Sequence edits in a nanobody designed against the bacterial toxin RelE

Target, the addiction module toxin RelE: MPKWEQAKVYNSFRLLAEFGTLLGMPHARHIQGKLWELRPGGVRLLYFTFENSQFVILHGFRKQTNQTPRLEIEIALRRVQELEET

Starting nanobody (VHH): EVQLVESGGGLVQPGGSLRLSCAASGRGFSDYNFGWFRQAPGQEREFVALINASGSMIDYSDSAKGRFTISRDNAKNTVYLQMNSLKPEDTGVYFCAANHPRNLIRDYWGQGTQVTVSS

A model of the two together, with the target as the first chain:
């Protein structure tokens, strides 16, 4: 990952940690339920919101369209299930 | 909990200016994060500007940078959005929103104020 892209990801994490779900488009988009998407540059990071205001990054992929592919969502949801089973 | 009421919207010519106000009621105004958001018909609501509780962290959307300024006045329990050099694409309903750093998933929203930029 190039350094300019790393900087955009880091800034998105800073904003998410400070503002939580106030962080919306274009930085973040709601997907379904507690699942959200951070949007730094050409990278997409699916994250889950827990009731203690904990935000967990589940899955990352590169943008190919403006829509989040169903496969990427299902990968993230599987990881949430794994976290909840521990 | 906090209640938010926006005001200051209206009709303005391209190149003009408006100042939006967000009056907050309830306790602990100085503890809340705030943001301004806007929504045009048929579009997703998008962030315009964010300011954290201390005022030390401020962020603007690309479309707002250099033209808009978010500020807060804790004495008046009010958050402002100064909008300069307005363009027709700035037209939309502008919303104020808030959350508390101790519960970043509980957001409070105002009803919105209409801004129309047209010649």
């Amino acid at each position: 990952m190039p350094k300019w892209e790393q900087a955009k990801v880091y800034n998105s994490f800073r904003l998410l940690a400070e503002f939580g779900t106030l962080l919306g488009m274009p930085h973040a988009r709601h997907i379904q339920g507690k699942l959200w998407e951070l949007r730094p540059g050409g990278v997409r990071l699916l994250y889950f919101t827990f009731e203690n205001s904990q935000f967990v990054i589940l899955h990352g992929f590169r943008k190919q369209t403006n829509q989040t592919p169903r496969l990427e969502i299902e990968i993230a949801l599987r990881r949430v299930q794994e976290l909840e089973e521990t | 909990e906090v209640q938010l009421v926006e005001s200051g919207g209206g009709l303005v010519q391209p190149g003009g200016s408006l100042r939006l106000s967000c009056a907050a009621s309830g306790r602990g105004f100085s503890d809340y994060n705030f943001g301004w958001f806007r929504q045009a018909p048929g579009q997703e609501r998008e962030f315009v500007a964010l300011i954290n509780a201390s005022g030390s962290m401020i962020d603007y959307s690309d479309s707002a940078k250099g033209r808009f300024t978010i500020s807060r006045d804790n004495a008046k329990n009010t958050v402002y959005l100064q909008m300069n050099s307005l363009k027709p694409e700035d037209t939309g309903v502008y919303f104020c929103a808030a959350n508390h750093p101790r519960n970043l998933i509980r957001d409070y929203w105002g009803q919105g104020t209409q801004v129309t930029v047209s010649s």

Residues are numbered sequentially along each chain, not by an antibody scheme. All structures and effects reported here came from computational prediction, and none was measured.

The site centred on the RelE loop from Gly20 to His27, flanked by helical Leu15, Glu18 and Phe19 and by the strand-and-loop segment from Thr49 to Phe55. In the starting model, the nanobody's CDR2 lay against the helix, CDR3 reached from Phe19 across Thr21 to Phe55, and framework Phe37 and Phe47 met the central loop. Each round edited the parent sequence, meaning the best design so far, and all edits were to the nanobody.

Round 1. F34L, N99G, R102Y and L104D were together predicted to reduce affinity sharply. In CDR3, Gly99 lost the hydrogen bond to the backbone of RelE Phe19. Asp104 gave up leucine's packing on Phe19 and Phe55 and brought a negative charge near the target's Glu51. These changes probably outweighed Tyr102's new contact with RelE Asn52, while position 34 in CDR1 stayed peripheral.

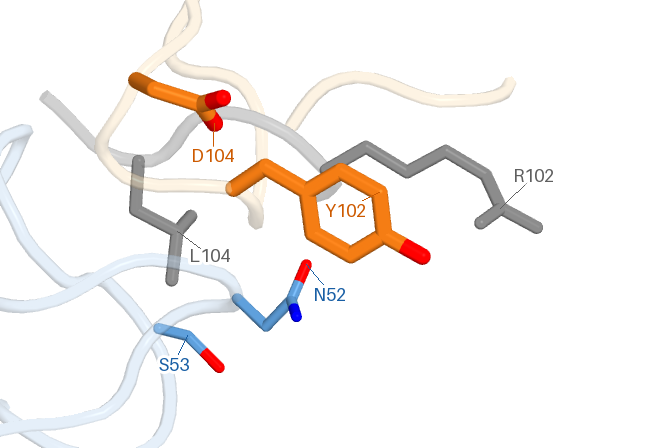
L104D and R102Y near RelE Asn52 and Ser53, with the old binder laid onto the new pose; old side chains are gray, new ones orange and target residues blue. Each close-up shows one of several predicted models, with close polar atoms joined by dashes; the discussion ignores those that don't recur across predictions.

Round 2. Against the target, the variant with L50V, N52S, N99D and L104Y performed far worse in prediction than the parent sequence. No reliable complex emerged. All four original residues had touched RelE Phe19, so its surroundings may have been disrupted from several sides.

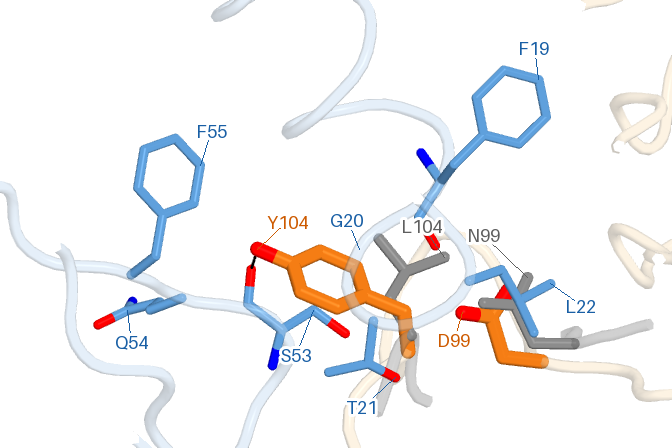
L104Y and N99D with RelE Phe19 to Leu22 and Ser53 to Phe55.

Round 3. The L50P, A97V, L104F and D107E variant was expected to bind less avidly. Pro50 still touched RelE Phe19 and Val97 gained packing on Leu22. However, Phe104 lost leucine's contacts with Phe19 and Phe55, and Glu107 kept a hydrogen bond to Thr21 without aspartate's packing. Larger side chains apparently fitted these two CDR3 positions poorly, though proline may also have strained CDR2.

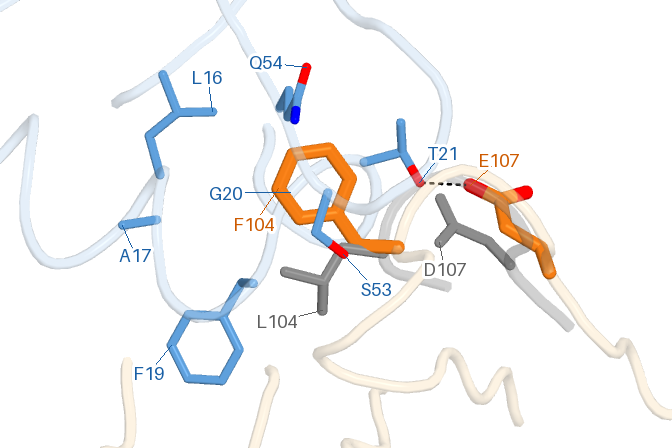
L104F and D107E near RelE Phe19, Gly20, Thr21 and Ser53.

Round 4. With I51M, N52K, D59F and I105Q, the modelled nanobody bound more tightly, and this became the parent sequence. In CDR2, Lys52 added a salt bridge to RelE Glu18, Phe59 replaced a hydrogen bond to His27 with packing, and Met51 remained marginal. Gln105 in CDR3 still packed on Thr49 and Phe55, while its amide bonded to Glu51 and the Ser53 backbone, which isoleucine's side chain could not do. Framework Glu44 also paired with the target's Arg29. The gain could not be assigned to one edit.

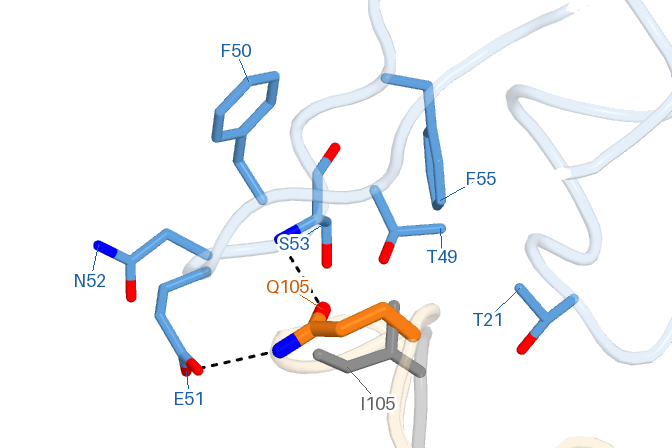
I105Q with RelE Thr21, Thr49 to Ser53, and Phe55.

Round 5. F59M with L104G was predicted to be strongly affinity-reducing, and the complex could not be modelled with confidence. Glycine removed the side chain that had rested on RelE Phe19 and Phe55, while methionine replaced the ring against Leu15 and His27. Either could have contributed.

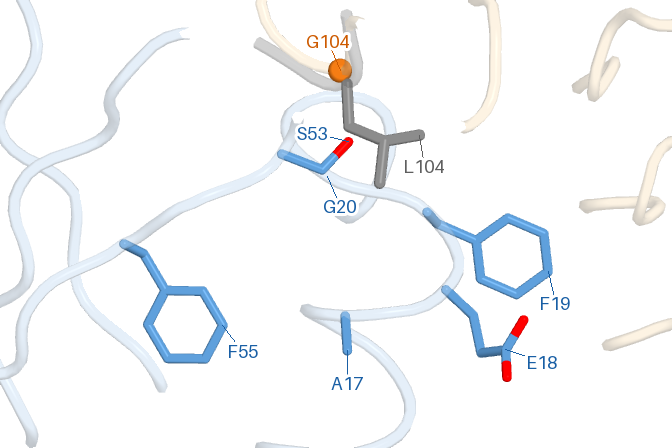
L104G near RelE Glu18, Phe19, Ser53 and Phe55.

Round 6. The K52N and Q105V variant performed worse than the parent sequence in the model. Asn52 hydrogen-bonded to RelE Glu18 but could not form the salt bridge. Val105 packed on Thr49 and Phe55 without glutamine's bonds to Glu51 and Ser53. This suggested that at least one of these polar interactions mattered.

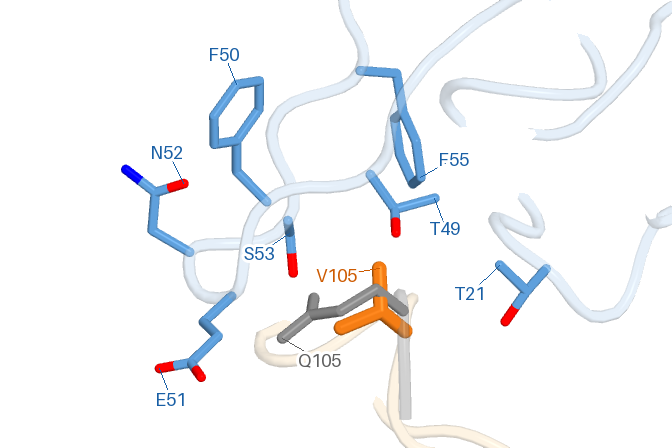
Q105V with RelE Thr21, Thr49 to Ser53, and Phe55.

Round 7. A variant carrying L50N, F59R, N99S and Q105V was predicted to bind far less avidly, with no dependable pose. The edits put polar groups where Leu50 and Phe59 had covered RelE Phe19 and Leu15, and removed the amides at 99 and 105 that had bonded to the target's backbone. Their individual costs were unresolved.

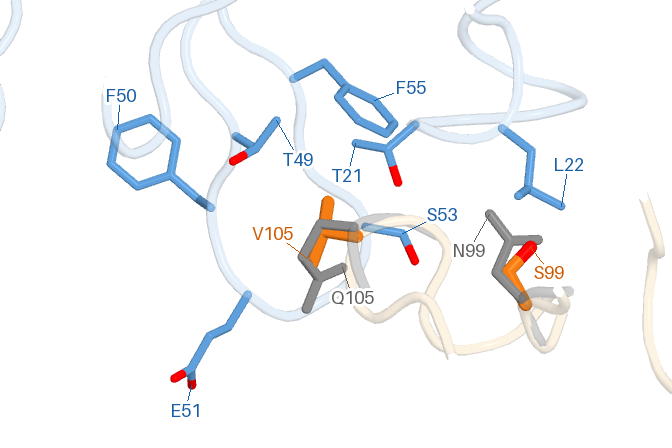
Q105V and N99S near RelE Thr21, Leu22, Glu51 and Ser53.

Round 8. With L50Y and L104F, computed binding was much looser, and the nanobody had no well-defined placement. Both leucines had packed on RelE Phe19. Aromatic rings are also hydrophobic, but may have been too bulky and rigid for that space.

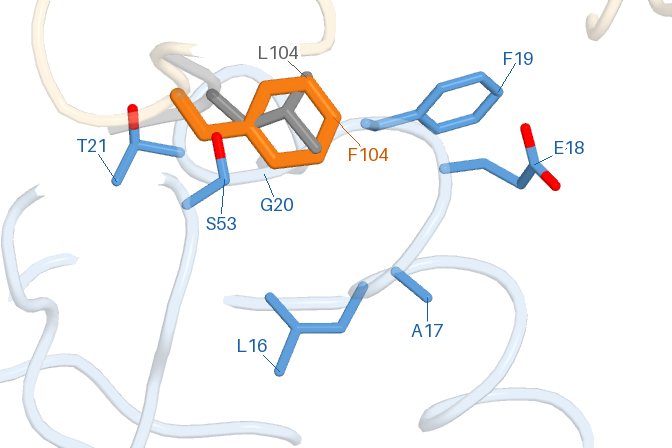
L104F with RelE Leu16 to Thr21 and Ser53.

Round 9. R106D with D107N was predicted to enhance affinity, and both edits were carried forward. Asn107 kept aspartate's contacts with RelE Thr21 and Leu22 and added a hydrogen bond to the Thr21 backbone, plausibly because an amide can donate where a carboxylate cannot. The nanobody's Gln105 also gained a backbone bond to Thr21. Position 106 hardly touched the target before or after, so any role was probably indirect.

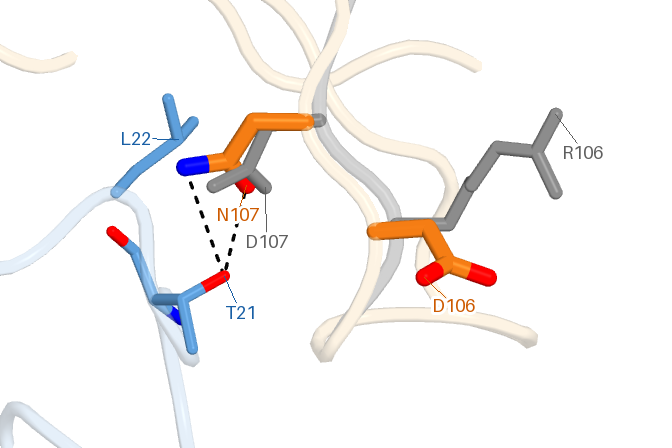
D107N and R106D beside RelE Thr21 and Leu22.

Round 10. The F59I and P101K variant outperformed the parent sequence in prediction and replaced it. Ile59 packed on RelE Phe19 instead of Leu15 and His27, perhaps improving the hydrophobic cover of that ring. Lys101 lost proline's backbone bond to the target's Ser53, as did the unedited Asn103. The contacts did not clearly explain the gain.

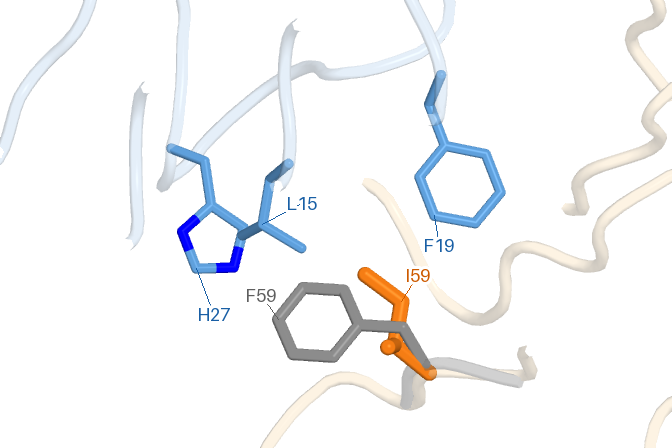
F59I with RelE Leu15, Phe19 and His27.

Round 11. The N99Y and L104S variant was expected to bind far less avidly, and yielded no credible complex. Tyrosine put a large ring in place of the amide bonded to the RelE Phe19 backbone. Serine was probably too small and polar to reproduce leucine's packing on Phe19 and Phe55.

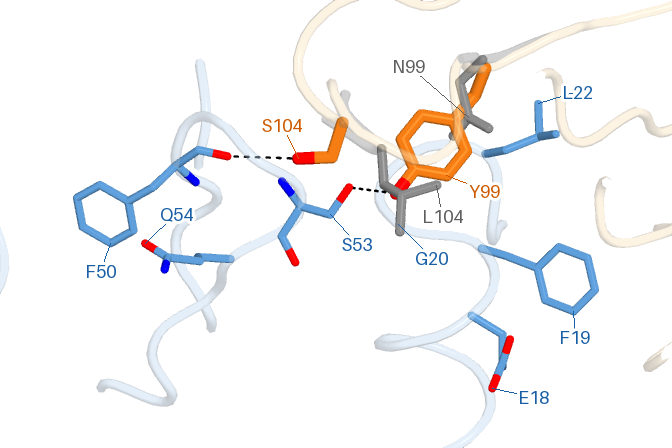
L104S and N99Y near RelE Glu18, Phe19, Leu22 and Ser53.

Round 12. With L50G, K52G, I59M and N103S, modelled binding was much looser. Gly50 gave up packing on RelE Phe19, Leu22 and Leu23, and Gly52 lost the Glu18 salt bridge. Framework contacts with Met25 and Arg29 were also lost, while position 103 stayed marginal. Met59 reached Leu15, Leu23 and His27 as well as Phe19, but this apparently could not compensate.

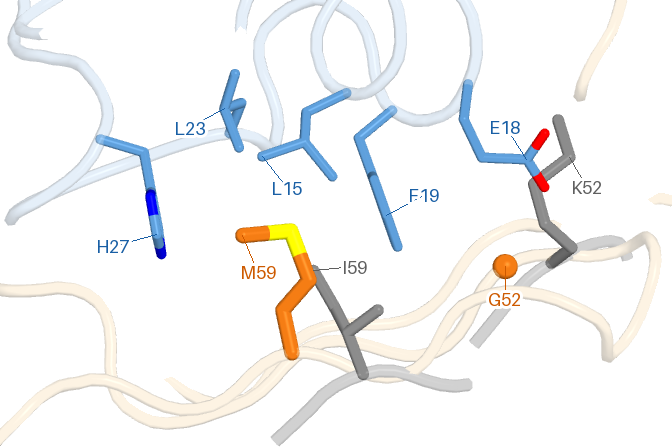
I59M and K52G with RelE Leu15, Glu18, Phe19, Leu23 and His27.

Round 13. F34L with I59R was predicted to reduce affinity. Arg59 packed on RelE Leu15 rather than Phe19, and the nanobody's Leu50 lost contact with Leu23. A charged side chain probably suited this hydrophobic patch poorly. Position 34 only grazed Leu22, though an effect on the nanobody's fold could not be excluded.

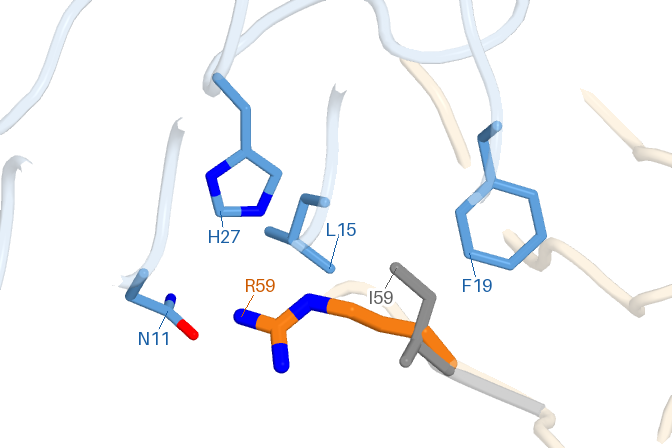
I59R with RelE Asn11, Leu15, Phe19 and His27.

Round 14. The variant with F34V, N103I, L104E and Q105N performed far worse than the parent sequence in the model. Glu104 kept the backbone bonds and the contact with RelE Phe19 but lost packing on Ser53 and Phe55. The shorter Asn105 bonded to Thr49 and the Phe50 backbone instead of Ser53, and also left Phe55. Uncovering that ring was a plausible cost, since positions 34 and 103 remained peripheral.

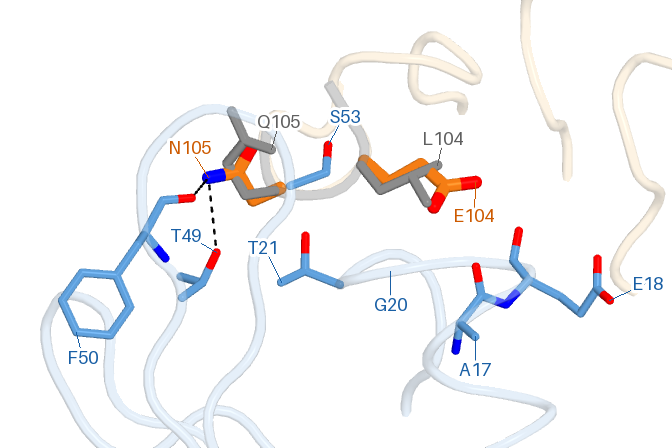
L104E and Q105N near RelE Thr21, Thr49, Phe50 and Ser53.

Round 15. The F34Y and L104G variant was expected to bind less avidly. Tyr34 stayed at the edge of the interface. Gly104 retained the backbone bonds to RelE Thr21 and Ser53 but lost the packing on Phe19 and Phe55, suggesting that leucine's side chain contributed beyond those bonds.

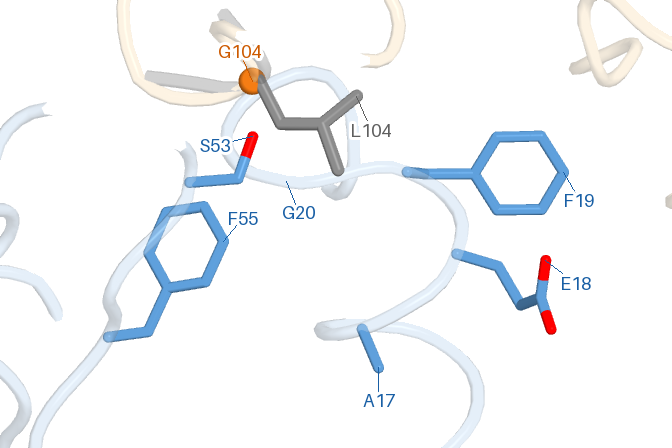
L104G near RelE Phe19, Gly20, Ser53 and Phe55.

Round 16. With L50A and I59G, predicted binding was far looser. Ala50 still touched RelE Phe19 but no longer reached Leu22 or Leu23, and Gly59 offered almost no contact. Framework Glu44 also lost its salt bridge to the target's Arg29. Trimming both CDR2 side chains probably left the hydrophobic patch underfilled.

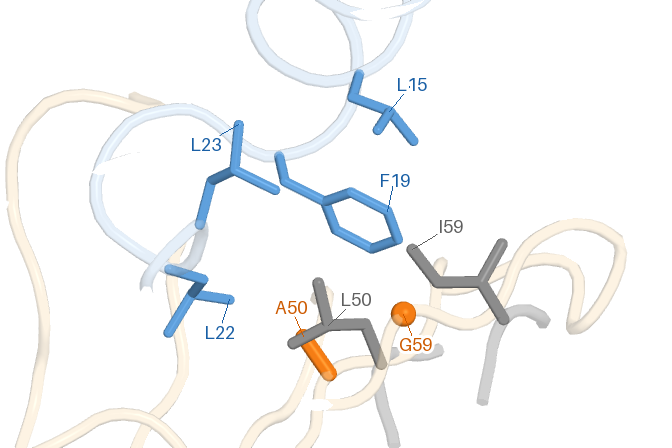
L50A and I59G with RelE Leu15, Phe19, Leu22 and Leu23.

Round 17. K52N with Q105I, restoring both starting residues, was predicted to reduce affinity. Asn52 lost the salt bridge to RelE Glu18, and Ile105 packed on Thr49 and Phe55 without bonding to Ser53. As in round 6, the result supported lysine and glutamine as a pair without separating them.

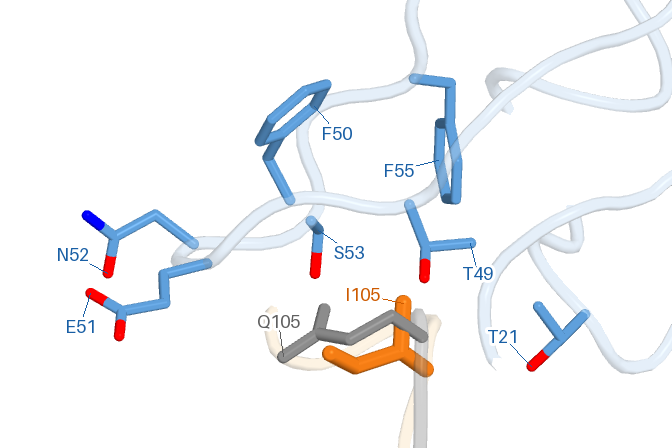
Q105I with RelE Thr21, Thr49 to Ser53, and Phe55.

The best design was that of round 10, which carried I51M, N52K, D59I, P101K, I105Q, R106D and D107N. It had a confidently modelled interface and was predicted to bind far better than the starting nanobody.

Final sequence: EVQLVESGGGLVQPGGSLRLSCAASGRGFSDYNFGWFRQAPGQEREFVALMKASGSMIIYSDSAKGRFTISRDNAKNTVYLQMNSLKPEDTGVYFCAANHKRNLQDNYWGQGTQVTVSS

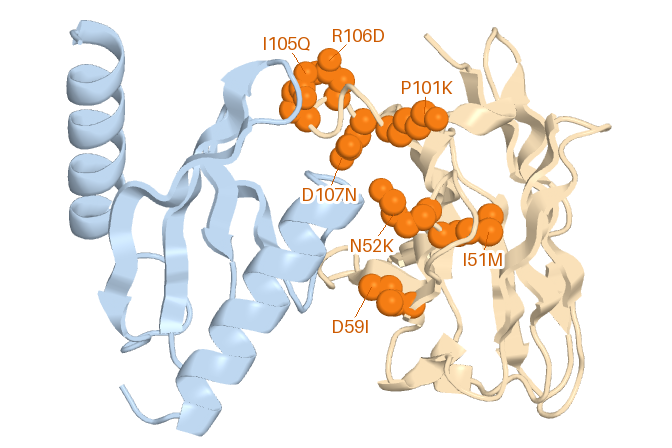
The whole final complex, with RelE pale blue, the nanobody pale orange and side chains that differ from the start as orange spheres.

Overall, the predictions favored medium-sized aliphatic side chains around RelE Phe19: Leu50 extending to Leu22 and Leu23, Ile59 alongside it, and Leu104 bridging to Phe55. Around this core they favored a positive Lys52 opposite the target's Glu18, and neutral amides at Asn99, Gln105 and Asn107 to bond with the backbone of Phe19, Ser53 and Thr21, respectively. The unedited framework residues Phe37, Glu44, Glu46 and Phe47 completed the interface from RelE Leu22 to Arg29. The predictions disfavored shrinking either leucine or replacing it with an aromatic or polar residue, particularly an acid at 104, as well as arginine or glycine at 59 and replacement of Asn99. Because every round combined edits, these preferences remained inferences from groups of changes.